# A minibinder interface on a bacteriocin immunity protein

The binder covered a mostly helical surface of a bacteriocin immunity protein from Eubacteriales, where exposed hydrophobic side chains lay among basic residues and adjoining loops. All structures and binding outcomes here were computed, and none was measured in an experiment.

Target sequence, possibly a single domain of the protein: MGNSEKLSRKEKRELVENNLLARVYDLILNEQTSEEERSNLVEFKNAVESGKDFQLETMKLAENLRQLALRKFKHKEKLSDEVSKFYMDISTTGLFEKNLAIGLCATKFWLQ

Starting sequence of the 80-residue binder: SNLTPDEEEAYDLAKRIIDRGAEQGKEEFIDHAVYLFIAVRNIEDPRQRRRIIEVLREIADRFDELTPEEAERLIDELRQ

At the start, the binder's first helix surrounded target F73 with Y11, A14, K15 and I18. Its second helix ran from salt bridges with target R66, past target L70, to target S84, Y87 and M88. Each variant carried replacements chosen by a script and was built from, and compared with, the current lead, meaning the best design up to that point. All replacements were in the binder.

## The rim and the patch around target F73

E28D left predicted affinity about level with that of the current lead. Neither glutamate nor the shorter aspartate made a lasting target contact from this position in helix 2, and the charge was unchanged. The starting design remained the lead.

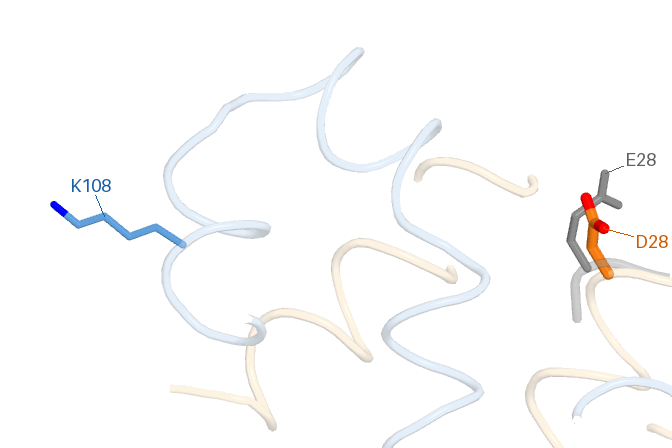
E28D near target K108, with the old side chain in gray, the new one in orange and the target in blue. In every panel, a dashed line is a polar contact in that particular model; the description keeps to bonds found in a majority of the models.

With L3F introduced, the predicted affinity of the binder rose. Leucine, in the loop before helix 1, had only grazed target K76, whereas phenylalanine rested against it, plausibly because a broad ring covers more of lysine's hydrocarbon stem. Binder N42 also gained a hydrogen bond to target S84. L3F was carried forward.

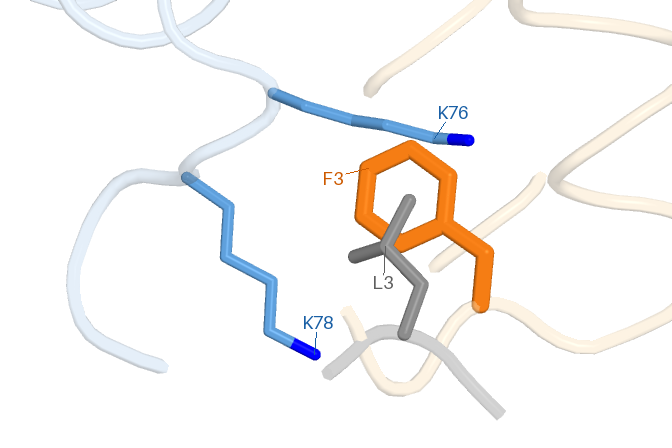
L3F with target K76 and K78.

When introduced together, Y11E and N42Y severely impaired predicted binding and were discarded. Binder Y11 had lain against target F73 and K76 and hydrogen-bonded to the F73 backbone. Binder N42, in helix 2, had bonded to target S84 and touched target L111. The variant could not be placed reliably on the target, so its contacts were unknown, and neither replacement could be singled out.

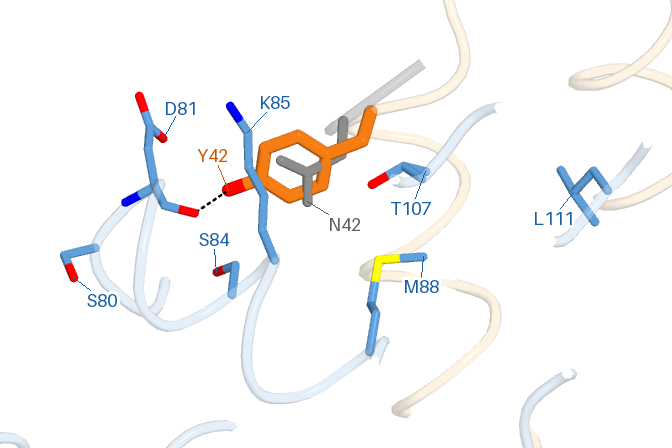
N42Y among target residues including D81, S84, K85 and L111.

After K15M, the binder was expected to hold the target more loosely than the current lead did. Both side chains touched target F73 from helix 1, and binder I38 even gained contact with target S84, so the contacts did not explain the decline. Lysine was kept.

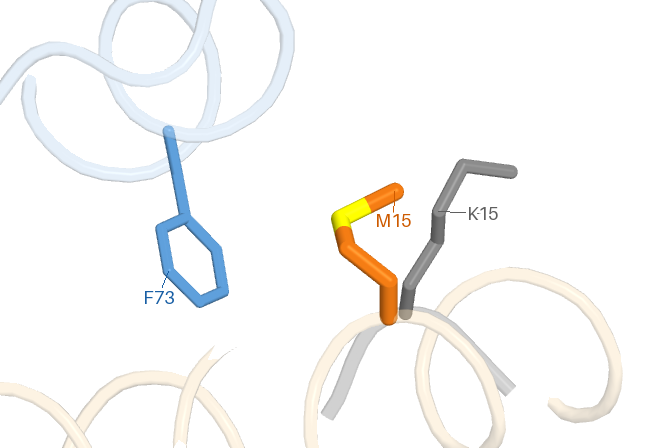
K15M beside target F73.

According to the prediction, D31Y made the binder no better or worse at holding the target. Aspartate in helix 2 had formed a salt bridge with target R66. Tyrosine stayed against that arginine and hydrogen-bonded to it, apparently a fair exchange for the charge pair. The current lead retained D31.

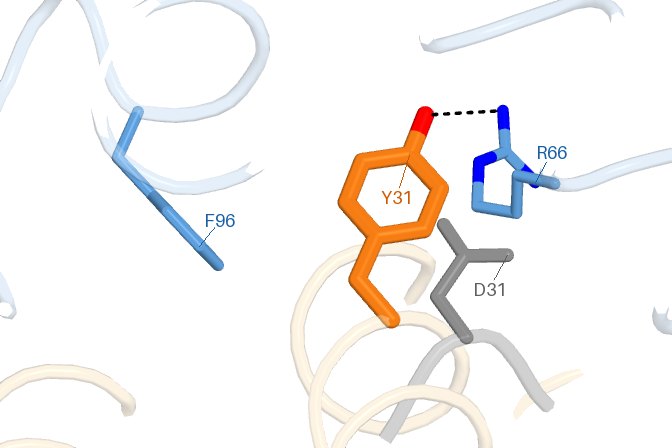
D31Y with target R66 and F96.

Y11K brought a steep decline in predicted affinity from the current lead and was dropped. No dependable binding arrangement emerged. This single replacement showed that position 11 mattered in its own right: lysine probably could not reproduce the tyrosine's ring packing and backbone hydrogen bond at target F73, and its charge may have been unwelcome beside target K76.

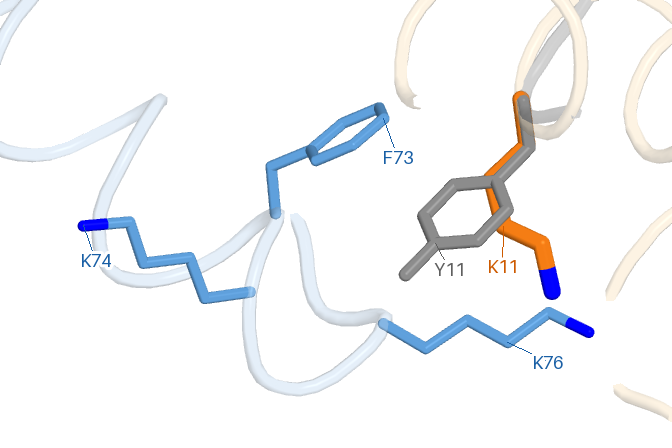
Y11K laid onto the earlier design's pose, with target F73, K74 and K76.

With Y11P and D31T introduced, computed affinity fell sharply, and neither was kept. The binder's position on the target was again uncertain. Proline removed the aromatic ring and may have distorted helix 1, while threonine lacked the charge that had paired with target R66. Given Y11K, losing the tyrosine was a plausible cause, though this pair did not isolate it.

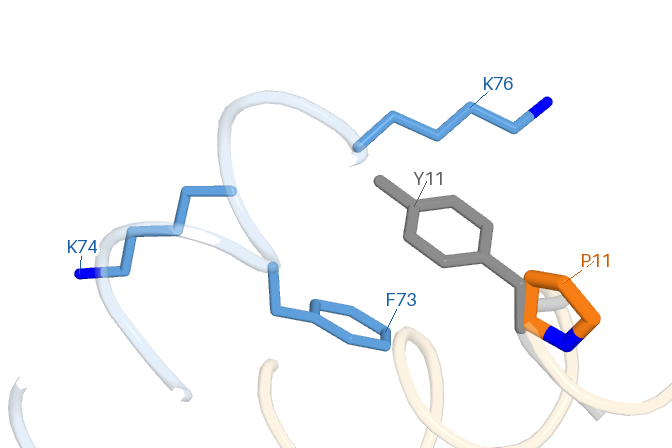
Y11P superimposed on the earlier design's pose, beside target F73, K74 and K76.

## Hydrophobic contacts at target M88 and L70

When introduced into helix 2, I38L impaired modelled binding. Leucine touched target Y87 and M88 just as isoleucine had, but its neighbours lost contacts: binder V34 with target L70, binder A39 with target M88, and the hydrogen bond from binder N42 to target S84. Moving the side chain's branch point may have changed how the helix sat. Isoleucine stayed.

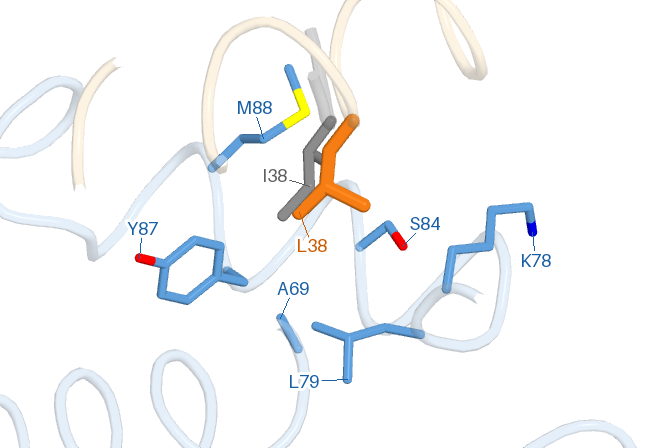
I38L among target residues including L79, S84, Y87 and M88.

After Y11V and I18W, the binder's predicted hold was far looser than that of the current lead, and the pair was set aside. Binder I18 had contacted target L70 and F73 from helix 1, but the variant gave no trustworthy pose for comparison. Valine may have been too small to replace tyrosine, tryptophan may have crowded the patch, or both.

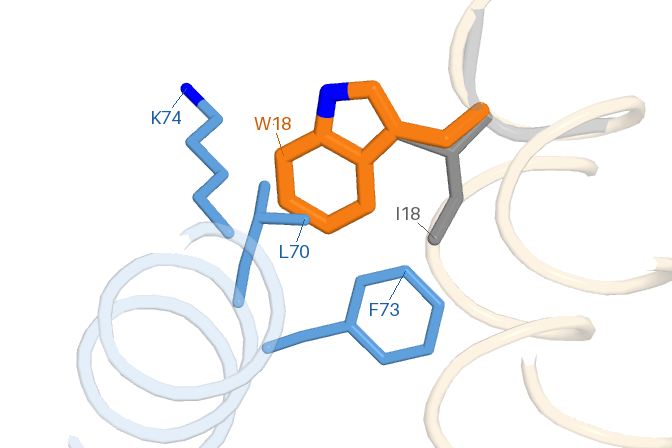
I18W laid onto the earlier design's pose, with target L70, F73 and K74.

## The loop around target T93 and the patch at target F73

According to the prediction, I43T and E72Q made the binder better at holding the target. Threonine, in a binder loop, gave up isoleucine's contacts with target W110 and L111. In helix 4, glutamine hydrogen-bonded to the backbone of target T93, where glutamate had made no stable contact. Binder Y35 also reached target G94, and binder I38 reached target S84. An amide can donate a hydrogen bond that a carboxylate cannot, which may have helped, but the gain belonged to the pair. Both entered the current lead.

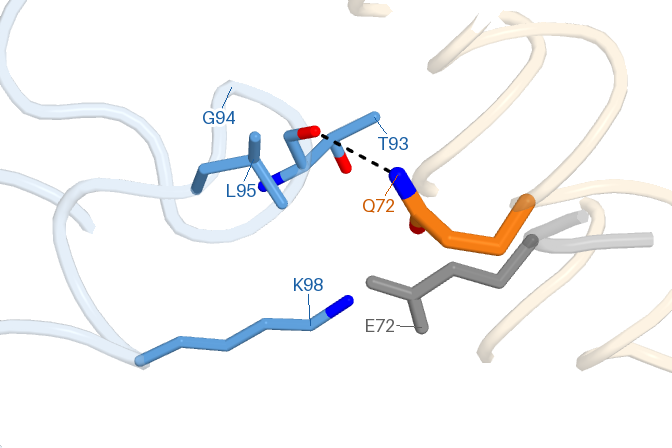
E72Q with target T93, G94, L95 and K98.

F3E with Y35W produced no clear departure from the current lead in predicted affinity. Glutamate lost the phenylalanine's contacts with target K76 and K78, and binder E8 lost its salt bridge to target K76. In helix 2, tryptophan kept target M88 and T93, traded target G94 for Y87, and hydrogen-bonded to target S91. A gain at one site may have offset a loss at the other. Neither was adopted.

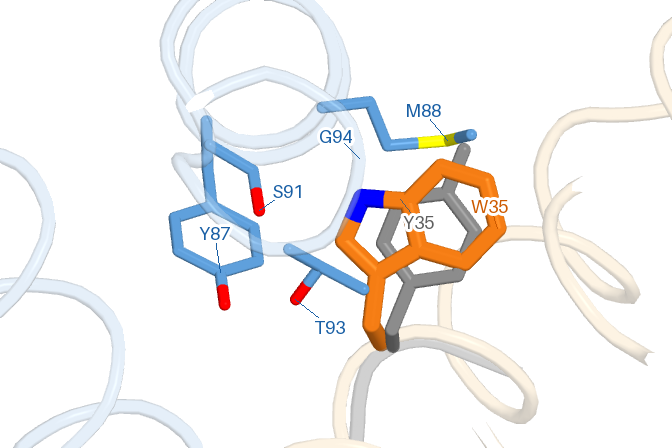
Y35W with target Y87, M88, S91, T93 and G94.

With A14F and Q72S introduced, modelled affinity fell a long way, and both were rejected. Phenylalanine in helix 1 reached target L70 as well as F73, but binder K15 and I18 lost touch with F73, suggesting that the ring crowded a space suited to alanine. Serine lost the bond to target T93, and binder N42 lost its bond to target S84. New contacts from binder V34 and I38 evidently did not compensate.

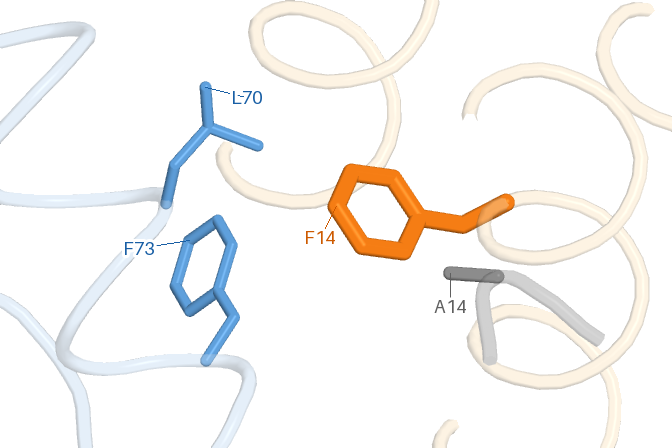
A14F beside target L70 and F73.

When introduced alone, Q72V impaired predicted binding. Valine had no polar group to replace glutamine's hydrogen bond with the backbone of target T93, and binder Y35 lost contact with target G94. This supported a role for a long, polar side chain facing the loop, and Q72 was retained.

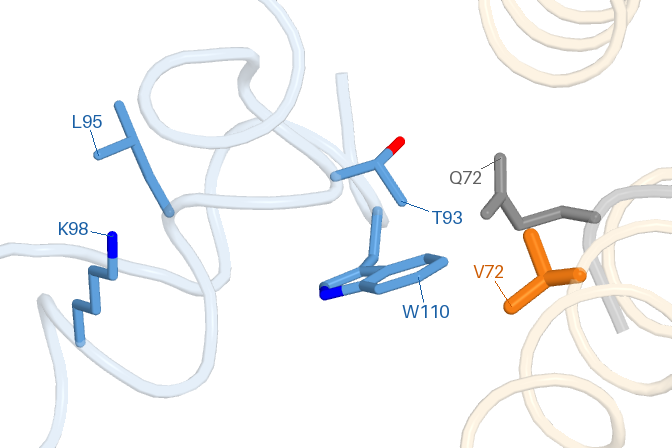
Q72V with target T93, L95, K98 and W110.

## The loops at target K78 and G94

After I30N and R41I, both in helix 2, the binder was predicted to grip more loosely than the current lead. Asparagine gave up isoleucine's contact with target L70, which binder I18 also lost. At position 41, isoleucine still touched target K78 but lacked arginine's salt bridge to target D81 and hydrogen bond to the backbone of target L79. Either replacement could have contributed, and neither was kept.

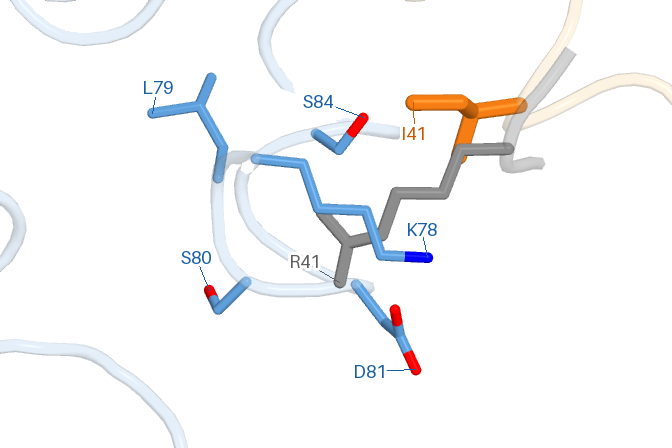
R41I with target K78, L79, S80, D81 and S84.

According to the prediction, R41N made the binder better at holding the target. Asparagine also gave up the bonds to target D81 and L79 while staying against target K78, and binder V34 gained contact with target R66. Removing a positive charge beside that lysine may have outweighed the lost bonds. R41I had removed the charge too, so that variant's decline might have reflected I30N or a poor fit of isoleucine at this polar site. R41N joined the current lead.

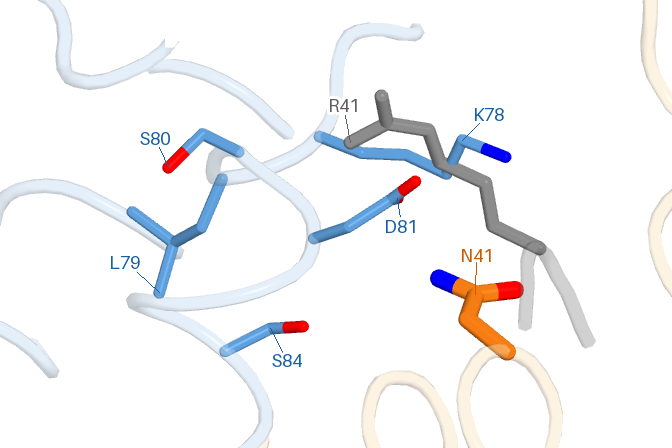
R41N with target K78, L79, S80, D81 and S84.

F37I with R79I caused a large decline in computed affinity and was not carried forward. Isoleucine at position 37 in helix 2 still touched target F73, as binder I38 now did, but binder A14, K15 and I18 all lost that contact. In helix 4, I79 touched target G94, whereas arginine had had no regular partner. Disturbed packing around target F73 seemed a likely cause, although the replacements were not tested separately.

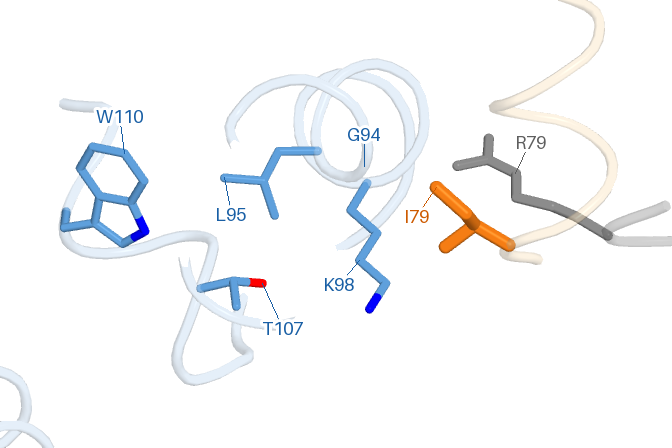
R79I with target G94, L95, K98, T107 and W110.

With R79M introduced, predicted affinity held steady. Neither arginine nor methionine made a persistent target contact, suggesting that the charge mattered little in this setting. The current lead kept R79.

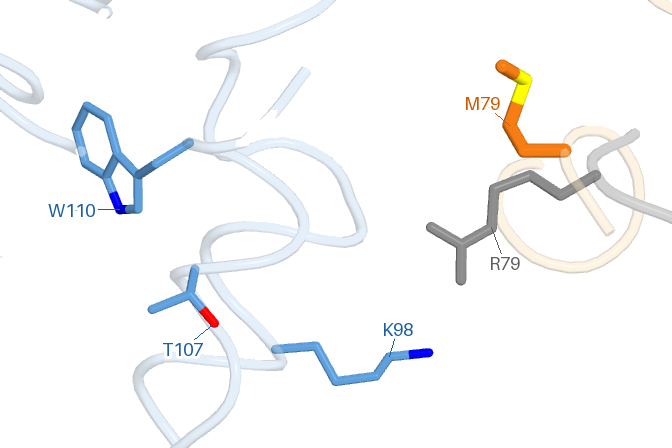
R79M with target K98, T107 and W110.

## The target helix from D81 to M88

When introduced together into helix 2, I38M and N42H improved predicted binding. Methionine kept target Y87 and M88 and reached target L79 in place of S84. Histidine preserved asparagine's contacts with target S84 and K85, including the hydrogen bond to S84, and added target D81. Elsewhere, binder H32 touched target T93 and binder R79 bonded to its backbone, while binder V34, Y35 and A39 lost contact with target R66, S91 and M88, respectively. A flexible chain and a polar ring may together have fitted this surface more closely. Both were carried forward.

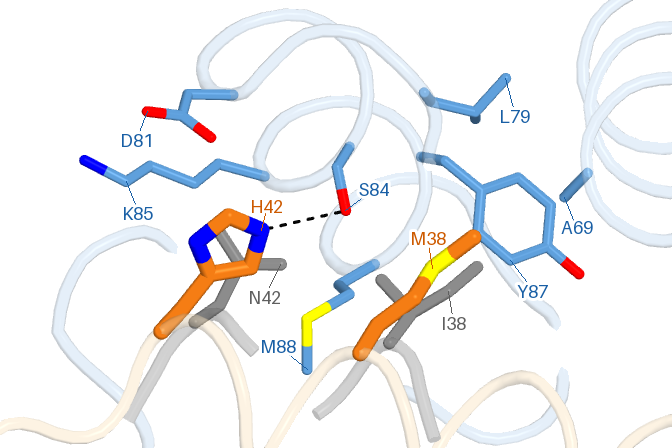
I38M and N42H among target residues including L79, D81, S84, K85, Y87 and M88.

After M38L and H42N, the binder was expected to hold on more loosely than the current lead. Leucine kept target Y87 and M88 but no longer reached target L79, and asparagine retained only target K85. Binder F3 lost target K78, binder A39 regained target M88, and the hydrogen bond from binder R79 moved to the backbone of target G94. The decline agreed with the earlier I38L result, though losing histidine may also have mattered. Neither replacement was kept.

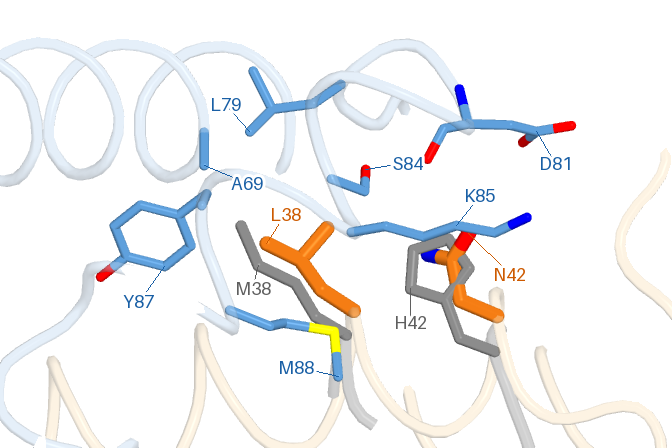
M38L and H42N among target residues including L79, D81, S84, K85, Y87 and M88.

## The whole interface

The best design carried L3F, I38M, R41N, N42H, I43T and E72Q. It ranked far above the start in predicted binding, and its interface was modelled with confidence.

Final sequence: SNFTPDEEEAYDLAKRIIDRGAEQGKEEFIDHAVYLFMAVNHTEDPRQRRRIIEVLREIADRFDELTPEEAQRLIDELRQ

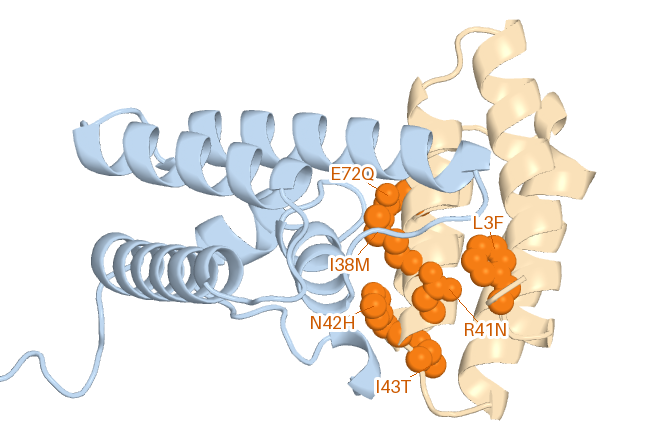
The final complex, with the target in pale blue, the binder in pale orange and side chains that differ from the start as orange spheres.

The predictions favored a binder that enclosed target F73 and covered target L70. That meant tyrosine at binder position 11, supported by a small A14, K15, an aromatic F37, and aliphatic I18, I30 and V34, although several of these were changed only in pairs and V34 was never varied. Along target L79 to M88, they favored a flexible hydrophobic M38 together with a polar H42. At the edges, they preferred an aromatic residue at binder position 3 against the target's lysines, neutral asparagine at 41 beside target K78, and glutamine at 72 to reach the backbone of target T93. Binder position 31 accepted either aspartate or tyrosine opposite target R66.

The clearest thing to avoid was replacing binder Y11, since every variant that did so lost a reliable predicted pose. The predictions also disfavored methionine at 15, leucine at 38 and valine at 72. Paired replacements gave more tentative warnings against a bulky residue at 14, a polar one at 30 and loss of the ring at 37.